Engineer: The target is an integron gene cassette protein from Alteromonadaceae.

Target sequence: MTERKLINELTNVCEAFKTQGNGFIWLTHQGHWRSPDVVAVFTTERQRNNALSDGWDEAFITQVTIALESIKSTPNSIRFDSEEACDKQSQGDWEKHLSKPLYH

Starting nanobody, numbered sequentially along the chain: QLQLVESGGGLVQPGGSLRLSCEASGFTFRLKQMAWYRQAPGKQRELVAFIFLETIIVYADSVKGRFTISRDNAKNTVYLQMNSLRPEDTAIYYCAKLDVTPGFKLDAYWGKGTPVTVSS

Modelled complex:
């Protein structure tokens, strides 16, 4: 039930933020629904860097925080990544890529 | 000094329209997410609409298709166009500047609010 509510809330945020057309394409989450780790994914590193320089990250963090409060959840972390970085560092394998912080 | 001044509230019949305005000062308006919240008697304050830049917009399900948030960065103003108003839209409407502090805690600076009454 509450995992379904988490997915619904994050989907609404994802769809809203995709409308800017700045290279943000999807998000994913890991961990328990009460304290998920959220990753927002851009197509390229340049697009990610540009978005973060414009305050896109602050807006995204705010909307995720609001959405999760509605289901009595709080993010554990929110990270920003790219398909380009995953391709270069993890051969396009997102499961491998998201498990990597100890080696980079 | 940070300031948010709402206007445009009032009494309107069901089916009517109102346009709310919120003039902001004391911060870099163009780069900040802004929101409209509302609070009806006996209820918690709830998000109505959120805007970042001119393009990233979120609405509460209860107002989708009827309300439109927009902003004019030259005038440091955020707007809420409210159409097809219903008695359940009756509330005090608050403009908010939103921030999130470490630990993912929502921190909002609130305007004083502008009352909207939709009477049948």
């Amino acid at each position: 039930m509450t995992e379904r509510k988490l997915i619904n809330e994050l989907t609404n945020v994802c769809e809203a933020f995709k409308t800017q057309g700045n290279g943000f394409i999807w998000l994913t989450h890991q961990g328990h629904w009460r304290s998920p780790d959220v990753v927002a994914v851009f197509t390229t590193e340049r697009q990610r860097n540009n978005a973060l320089s414009d305050g896109w990250d602050e807006a995204f963090i705010t909307q995720v925080t609001i959405a999760l409060e509605s289901i009595k959840s709080t993010p554990n972390s929110i990270r920003f990544d790219s398909e380009e970085a995953c391709d270069k560092q993890s051969q396009g394998d997102w499961e491998k890529h998201l498990s990597k912080p100890l080696y980079h | 000094q940070l300031q948010l001044v709402e206007s445009g509230g009032g009494l309107v019949q069901p089916g009517g329209s109102l346009r709310l305005s919120c003039e902001a000062s004391g911060f870099t308006f163009r780069l900040k997410q802004m929101a409209w919240y509302r609070q009806a008697p006996g209820k918690q304050r709830e998000l109505v609409a959120f805007i970042f830049l001119e393009t990233i917009i979120v609405y509460a399900d209860s107002v989708k298709g009827r309300f439109t948030i927009s902003r004019d960065n030259a005038k440091n103003t955020v707007y809420l166009q409210m159409n097809s108003l219903r008695p359940e839209d009756t509330a005090i409407y608050y403009c908010a500047k939103l921030d999130v502090t470490p630990g993912f805690k929502l921190d909002a600076y609130w305007g004083k609010g502008t009352p909207v009454t939709v009477s049948s």

Analyst: Every structure and every effect on binding here comes from computational prediction, not measurement.

Engineer: What does L106F do in the binder's CDR3?

Analyst: It is predicted to leave binding about the same, so the starting design remains the incumbent, the best so far. Leucine rests against target I66, while phenylalanine also reaches T62 and T65. Binder V100 gains target E58, and binder F104 makes a backbone hydrogen bond to target T65, but the extra contacts bring no clear advantage.

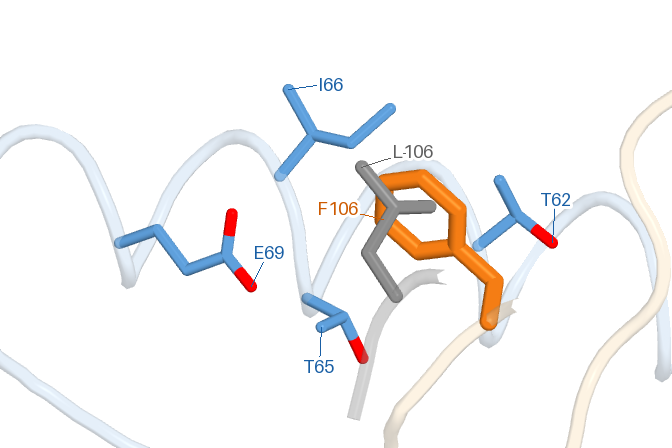
Binder edit L106F, with the old side chain gray, the new one orange, and target T62, T65, I66 and E69 blue. Each close-up shows one of several predicted models, with close polar atoms joined by dashes; the discussion ignores those that don't recur across predictions.

Engineer: And I57W, in CDR2?

Analyst: The edit is predicted to be harmless, without displacing the incumbent. Either side chain only grazes target A16. Binder K32 loses its salt bridge to target E58, and binder T55 its backbone hydrogen bond to target T19, which suggests neither link is essential.

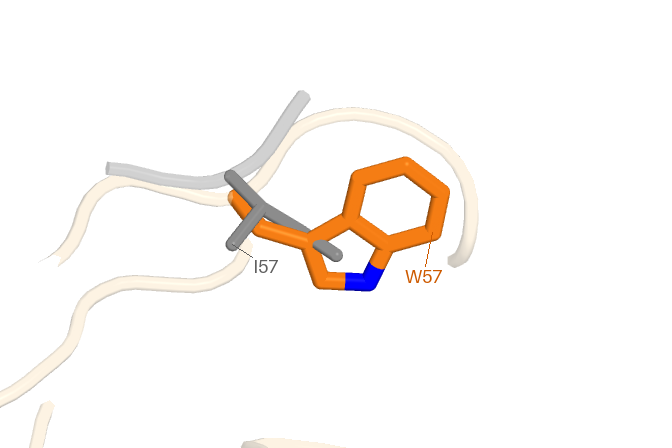
Binder edit I57W, with no target residue near enough to show.

Engineer: What about I56L next door?

Analyst: Predicted binding holds steady, and the incumbent stays. Leucine lies against target F17 and Q20 just as isoleucine does, as suits a hydrophobic side chain of equal size. The bond from binder T55 to target T19 again disappears at no evident cost.

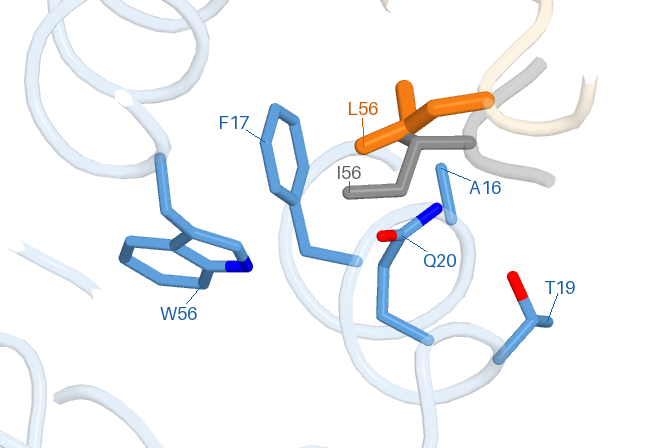
Binder edit I56L beside target A16, F17, T19, Q20 and W56.

Engineer: How does F104K in CDR3 fare?

Analyst: It is predicted to weaken binding and is dropped. The phenylalanine ring nestles among target I61, P75, N76, S77 and I78, where helix, loop and strand meet. Lysine only brushes target T65 and I78, so a flexible, charged chain seems a poor filler for this partly hydrophobic site.

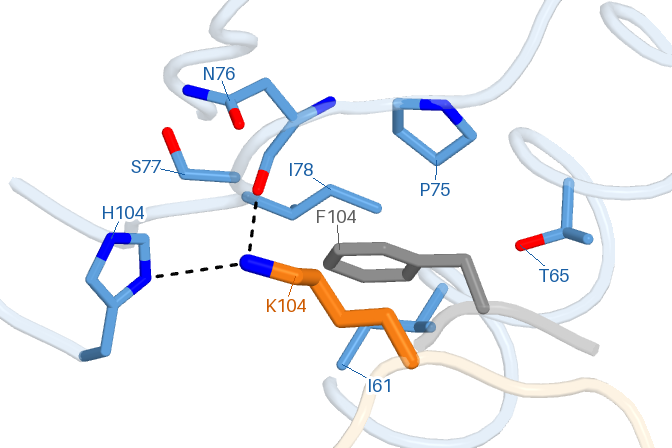
Binder edit F104K, with target residues including I61, T65, P75 and I78.

Engineer: And V100F in the same loop?

Analyst: This variant is a poorer predicted binder, so valine stays. Valine touches target I61 and T62, whereas phenylalanine keeps only I61. Binder K32, F52 and T55 also lose their links to target E58, W56 and T19, respectively. The larger ring may push the binder out of its close fit against the helix.

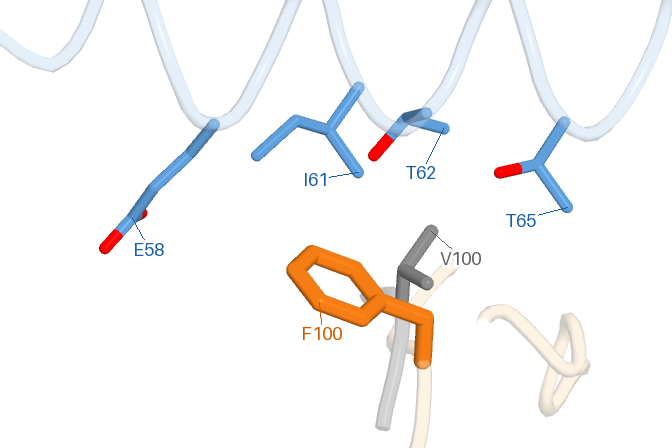
Binder edit V100F beside target E58, I61, T62 and T65.

Engineer: What happens with G103R, also in CDR3?

Analyst: It is predicted to strengthen binding, and the variant becomes the incumbent. Glycine and arginine both make only glancing contact with target T74, so the contacts don't explain the gain.

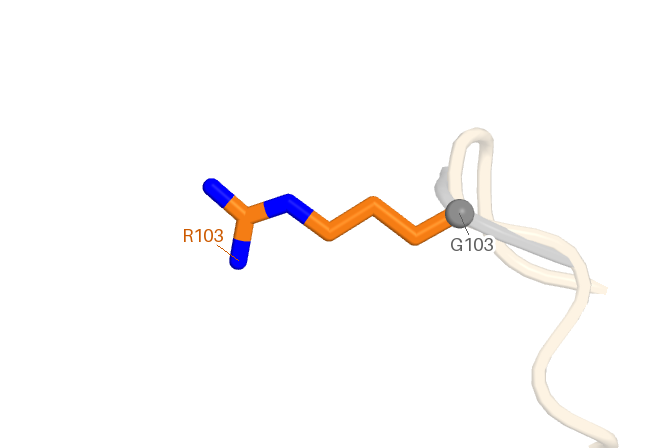
Binder edit G103R, with no target residue close enough to draw.

Engineer: With R103 in place, what does I57T do?

Analyst: It makes no real difference to predicted binding and isn't kept. Threonine skims target A16, as isoleucine and tryptophan do. This binder position appears too peripheral for size or polarity to matter much.

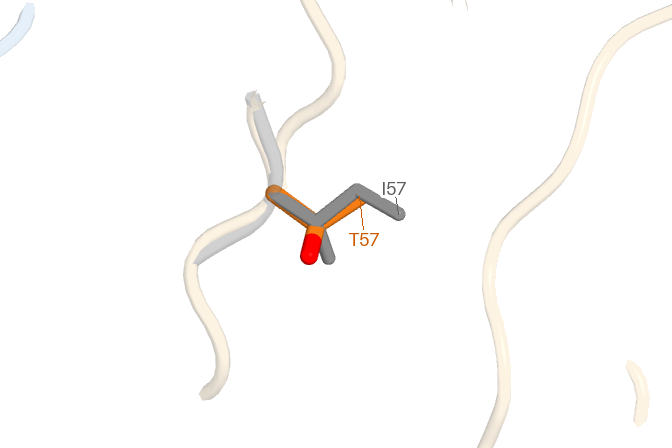
Binder edit I57T, with no target residue within drawing range.

Engineer: And F52V in CDR2?

Analyst: That is predicted to diminish binding, so the incumbent stands. Phenylalanine covers target G55, W56 and A59, but valine reaches only A59, and binder V58 loses target Q63. Binder F50 picks up target T62 and I66, and binder T55 hydrogen-bonds to target Q20, yet these apparently cannot replace the ring's broad surface.

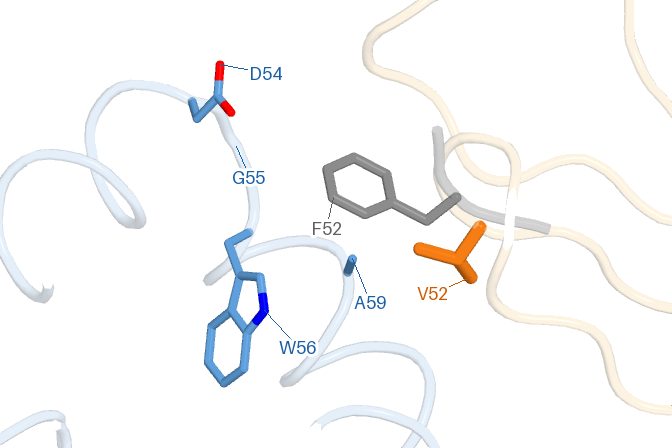
Binder edit F52V beside target D54, G55, W56 and A59.

Engineer: How about F104I?

Analyst: It is a far poorer predicted binder and is set aside. Isoleucine keeps target S77 and I78 but gives up I61 and P75. Binder V100 also loses target T65, while binder L106 gains target T62. Hydrophobicity alone seems insufficient to span this site, though the contacts don't explain why the setback is larger than with lysine.

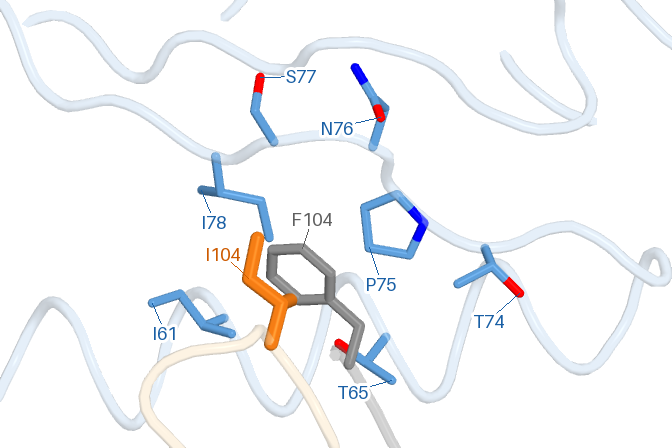
Binder edit F104I, with target residues including I61, P75, S77 and I78.

Engineer: What does L53R do in CDR2?

Analyst: The edit is predicted to boost binding and joins G103R in the incumbent. Leucine lightly touches target Q20, whereas arginine lightly touches target D54. Binder Q33 and F52 now meet target E58, while F52 leaves target W56. Binder I56 trades target Q20 for W56, and binder K32 loses its salt bridge. Attraction to the acidic D54 may encourage this rearrangement, though their direct contact is slight.

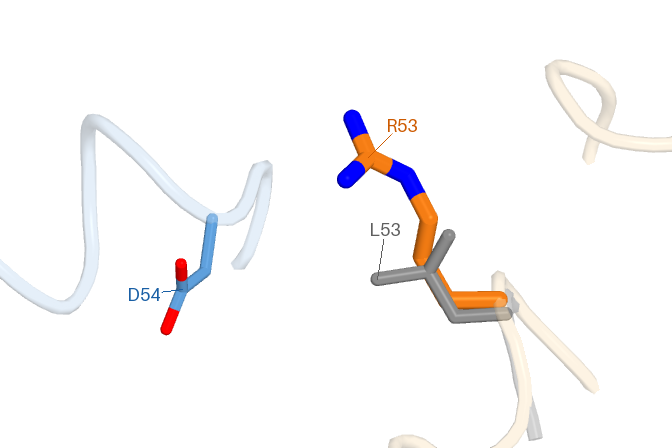
Binder edit L53R near target D54, with the old binder overlaid on the new pose.

Engineer: And V58Y, further along CDR2?

Analyst: It is predicted to weaken binding greatly, so valine remains. Valine sits against target A16, F17 and Q63, bridging two helices. Tyrosine retains only A16, and binder Q33 loses target E58. The space probably suits a compact side chain better than a long aromatic one.

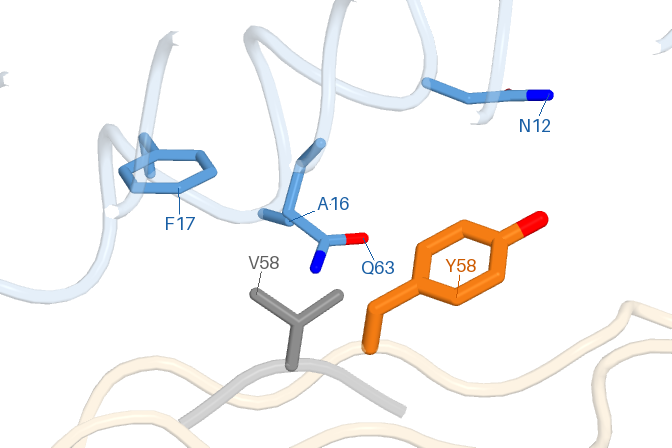
Binder edit V58Y beside target N12, A16, F17 and Q63.

Engineer: How does F104W compare with the incumbent?

Analyst: It is predicted to be harmful and isn't adopted. Tryptophan keeps phenylalanine's contacts with target I61, P75, S77 and I78, and adds a hydrogen bond to the backbone of target N76. Those contacts don't account for the decline. Perhaps the bigger ring fits less comfortably.

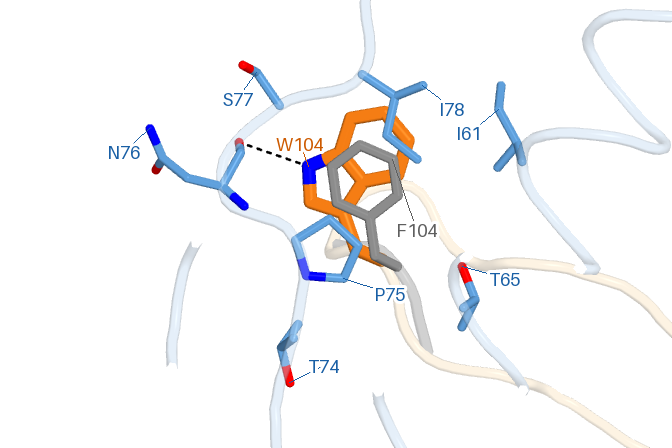
Binder edit F104W, with target residues including I61, P75, N76, S77 and I78.

Engineer: What about L106D?

Analyst: This edit is predicted to diminish binding sharply and is discarded. Leucine leans on target I66, but the aspartate variant has no reliably predicted placement, so its contacts can't be described. Since phenylalanine is tolerated, the position probably needs a nonpolar partner for I66. A charge there would be costly to shield from water.

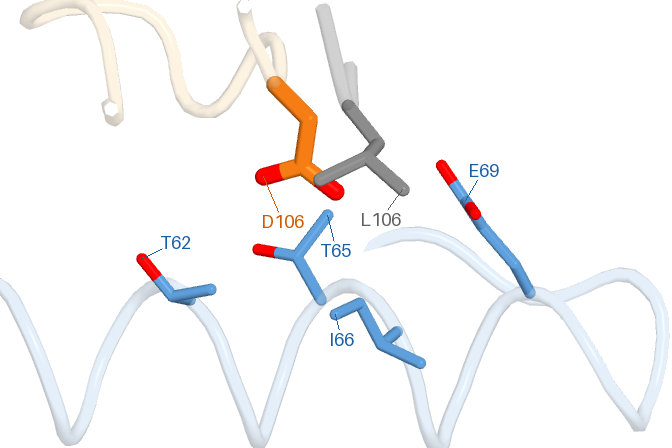
Binder edit L106D with target T62, T65, I66 and E69.

Engineer: And F50I, at the start of CDR2?

Analyst: The variant is a poorer predicted binder, leaving the incumbent in place. Phenylalanine presses against target A59 and Q63, while isoleucine only skirts T62, Q63 and I66. Binder V58 loses target A16, and binder L98 loses target T62. The ring may both reach the helix and help seat its neighbours.

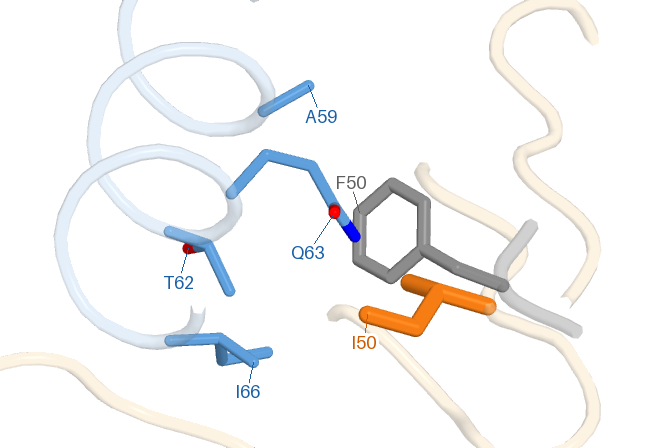
Binder edit F50I beside target A59, T62, Q63 and I66.

Engineer: What comes of K105T in CDR3?

Analyst: It is predicted to be harmless but no help, so lysine stays. Both side chains have only marginal contact with target T65, suggesting that this position contributes little directly.

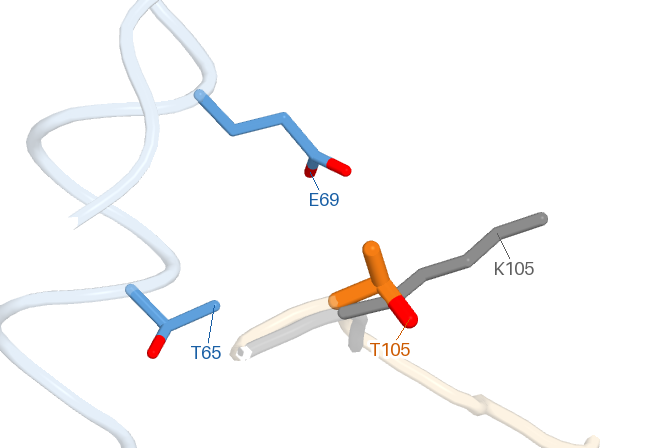
Binder edit K105T near target T65 and E69.

Engineer: How does F52H fare?

Analyst: It gives a better predicted binder, which becomes the incumbent. Histidine preserves phenylalanine's contacts with target G55, E58 and A59 and adds a hydrogen bond to E58. It seems to supply the flat surface that valine lacks, along with a polar ring nitrogen suited to an acidic neighbour.

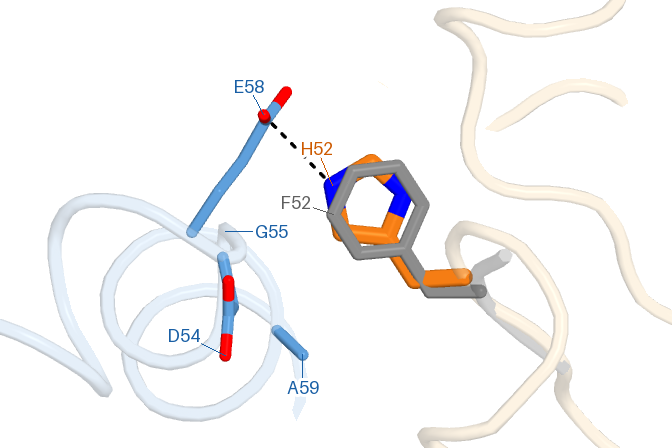
Binder edit F52H beside target D54, G55, E58 and A59.

Engineer: And T55G in CDR2?

Analyst: It is predicted to be very harmful, so threonine stays. Neither residue has a consistent target contact, but the surroundings change. Binder Q33 and R53 lose hydrogen bonds to the backbone of target A59 and D54, respectively, and binder F50 loses target Q63. In exchange, binder L47 meets target I66, and binder H52 bonds to the backbone of target G55. Glycine's flexibility may unsettle the shape of the loop.

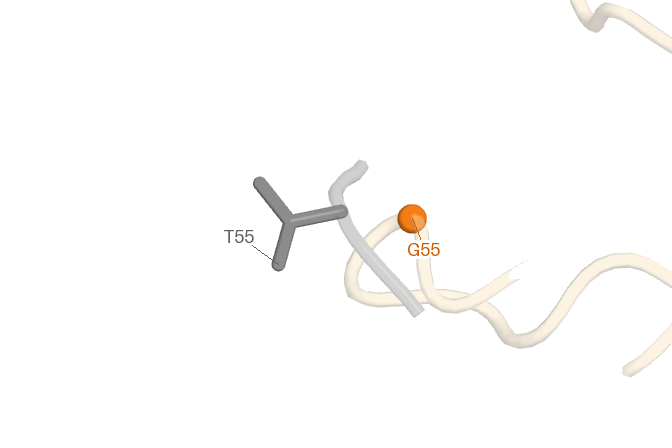
Binder edit T55G, with no target residue near enough to appear.

Engineer: Which variant ranks highest overall?

Analyst: The one carrying L53R, F52H and G103R, a far better predicted binder than the start, with a confidently modelled interface.

Its sequence: QLQLVESGGGLVQPGGSLRLSCEASGFTFRLKQMAWYRQAPGKQRELVAFIHRETIIVYADSVKGRFTISRDNAKNTVYLQMNSLRPEDTAIYYCAKLDVTPRFKLDAYWGKGTPVTVSS

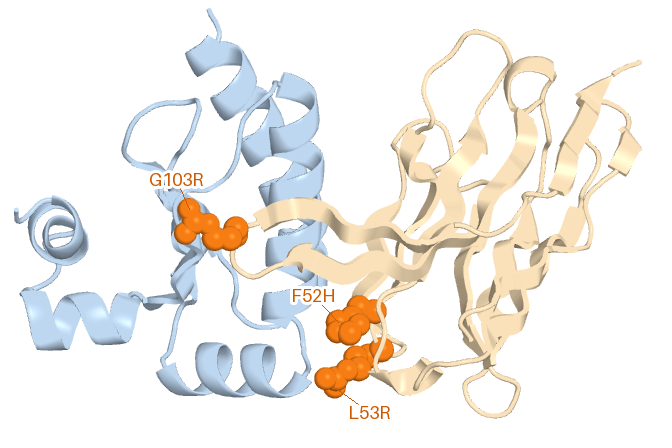
The whole final complex, with the target pale blue, the binder pale orange and the side chains that differ from the start as orange spheres.

Engineer: So what does this target want from a binder?

Analyst: The predictions favor a snug, largely hydrophobic fit along the target helix from E58 to I66. Binder Q33 hydrogen-bonds to that helix, while F50, L98, V100 and L106 lie against it. Position 50 does better with phenylalanine than isoleucine, and 106 accepts leucine or phenylalanine. At 104, phenylalanine beats every alternative tried for the site around target I61, P75 and I78.

Near the target's acidic D54 and E58, they favor a hydrogen-bonding ring at binder position 52 and arginine at 53. Arginine at 103 and threonine at 55 are also preferred despite little direct contact. Binder position 56 takes isoleucine or leucine, and 57 and 105 tolerate the edits tried.

They disfavor bulky rings in place of binder V58 and V100, branched aliphatic side chains at 50, 52 and 104, lysine or tryptophan at 104, aspartate at 106 and glycine at 55.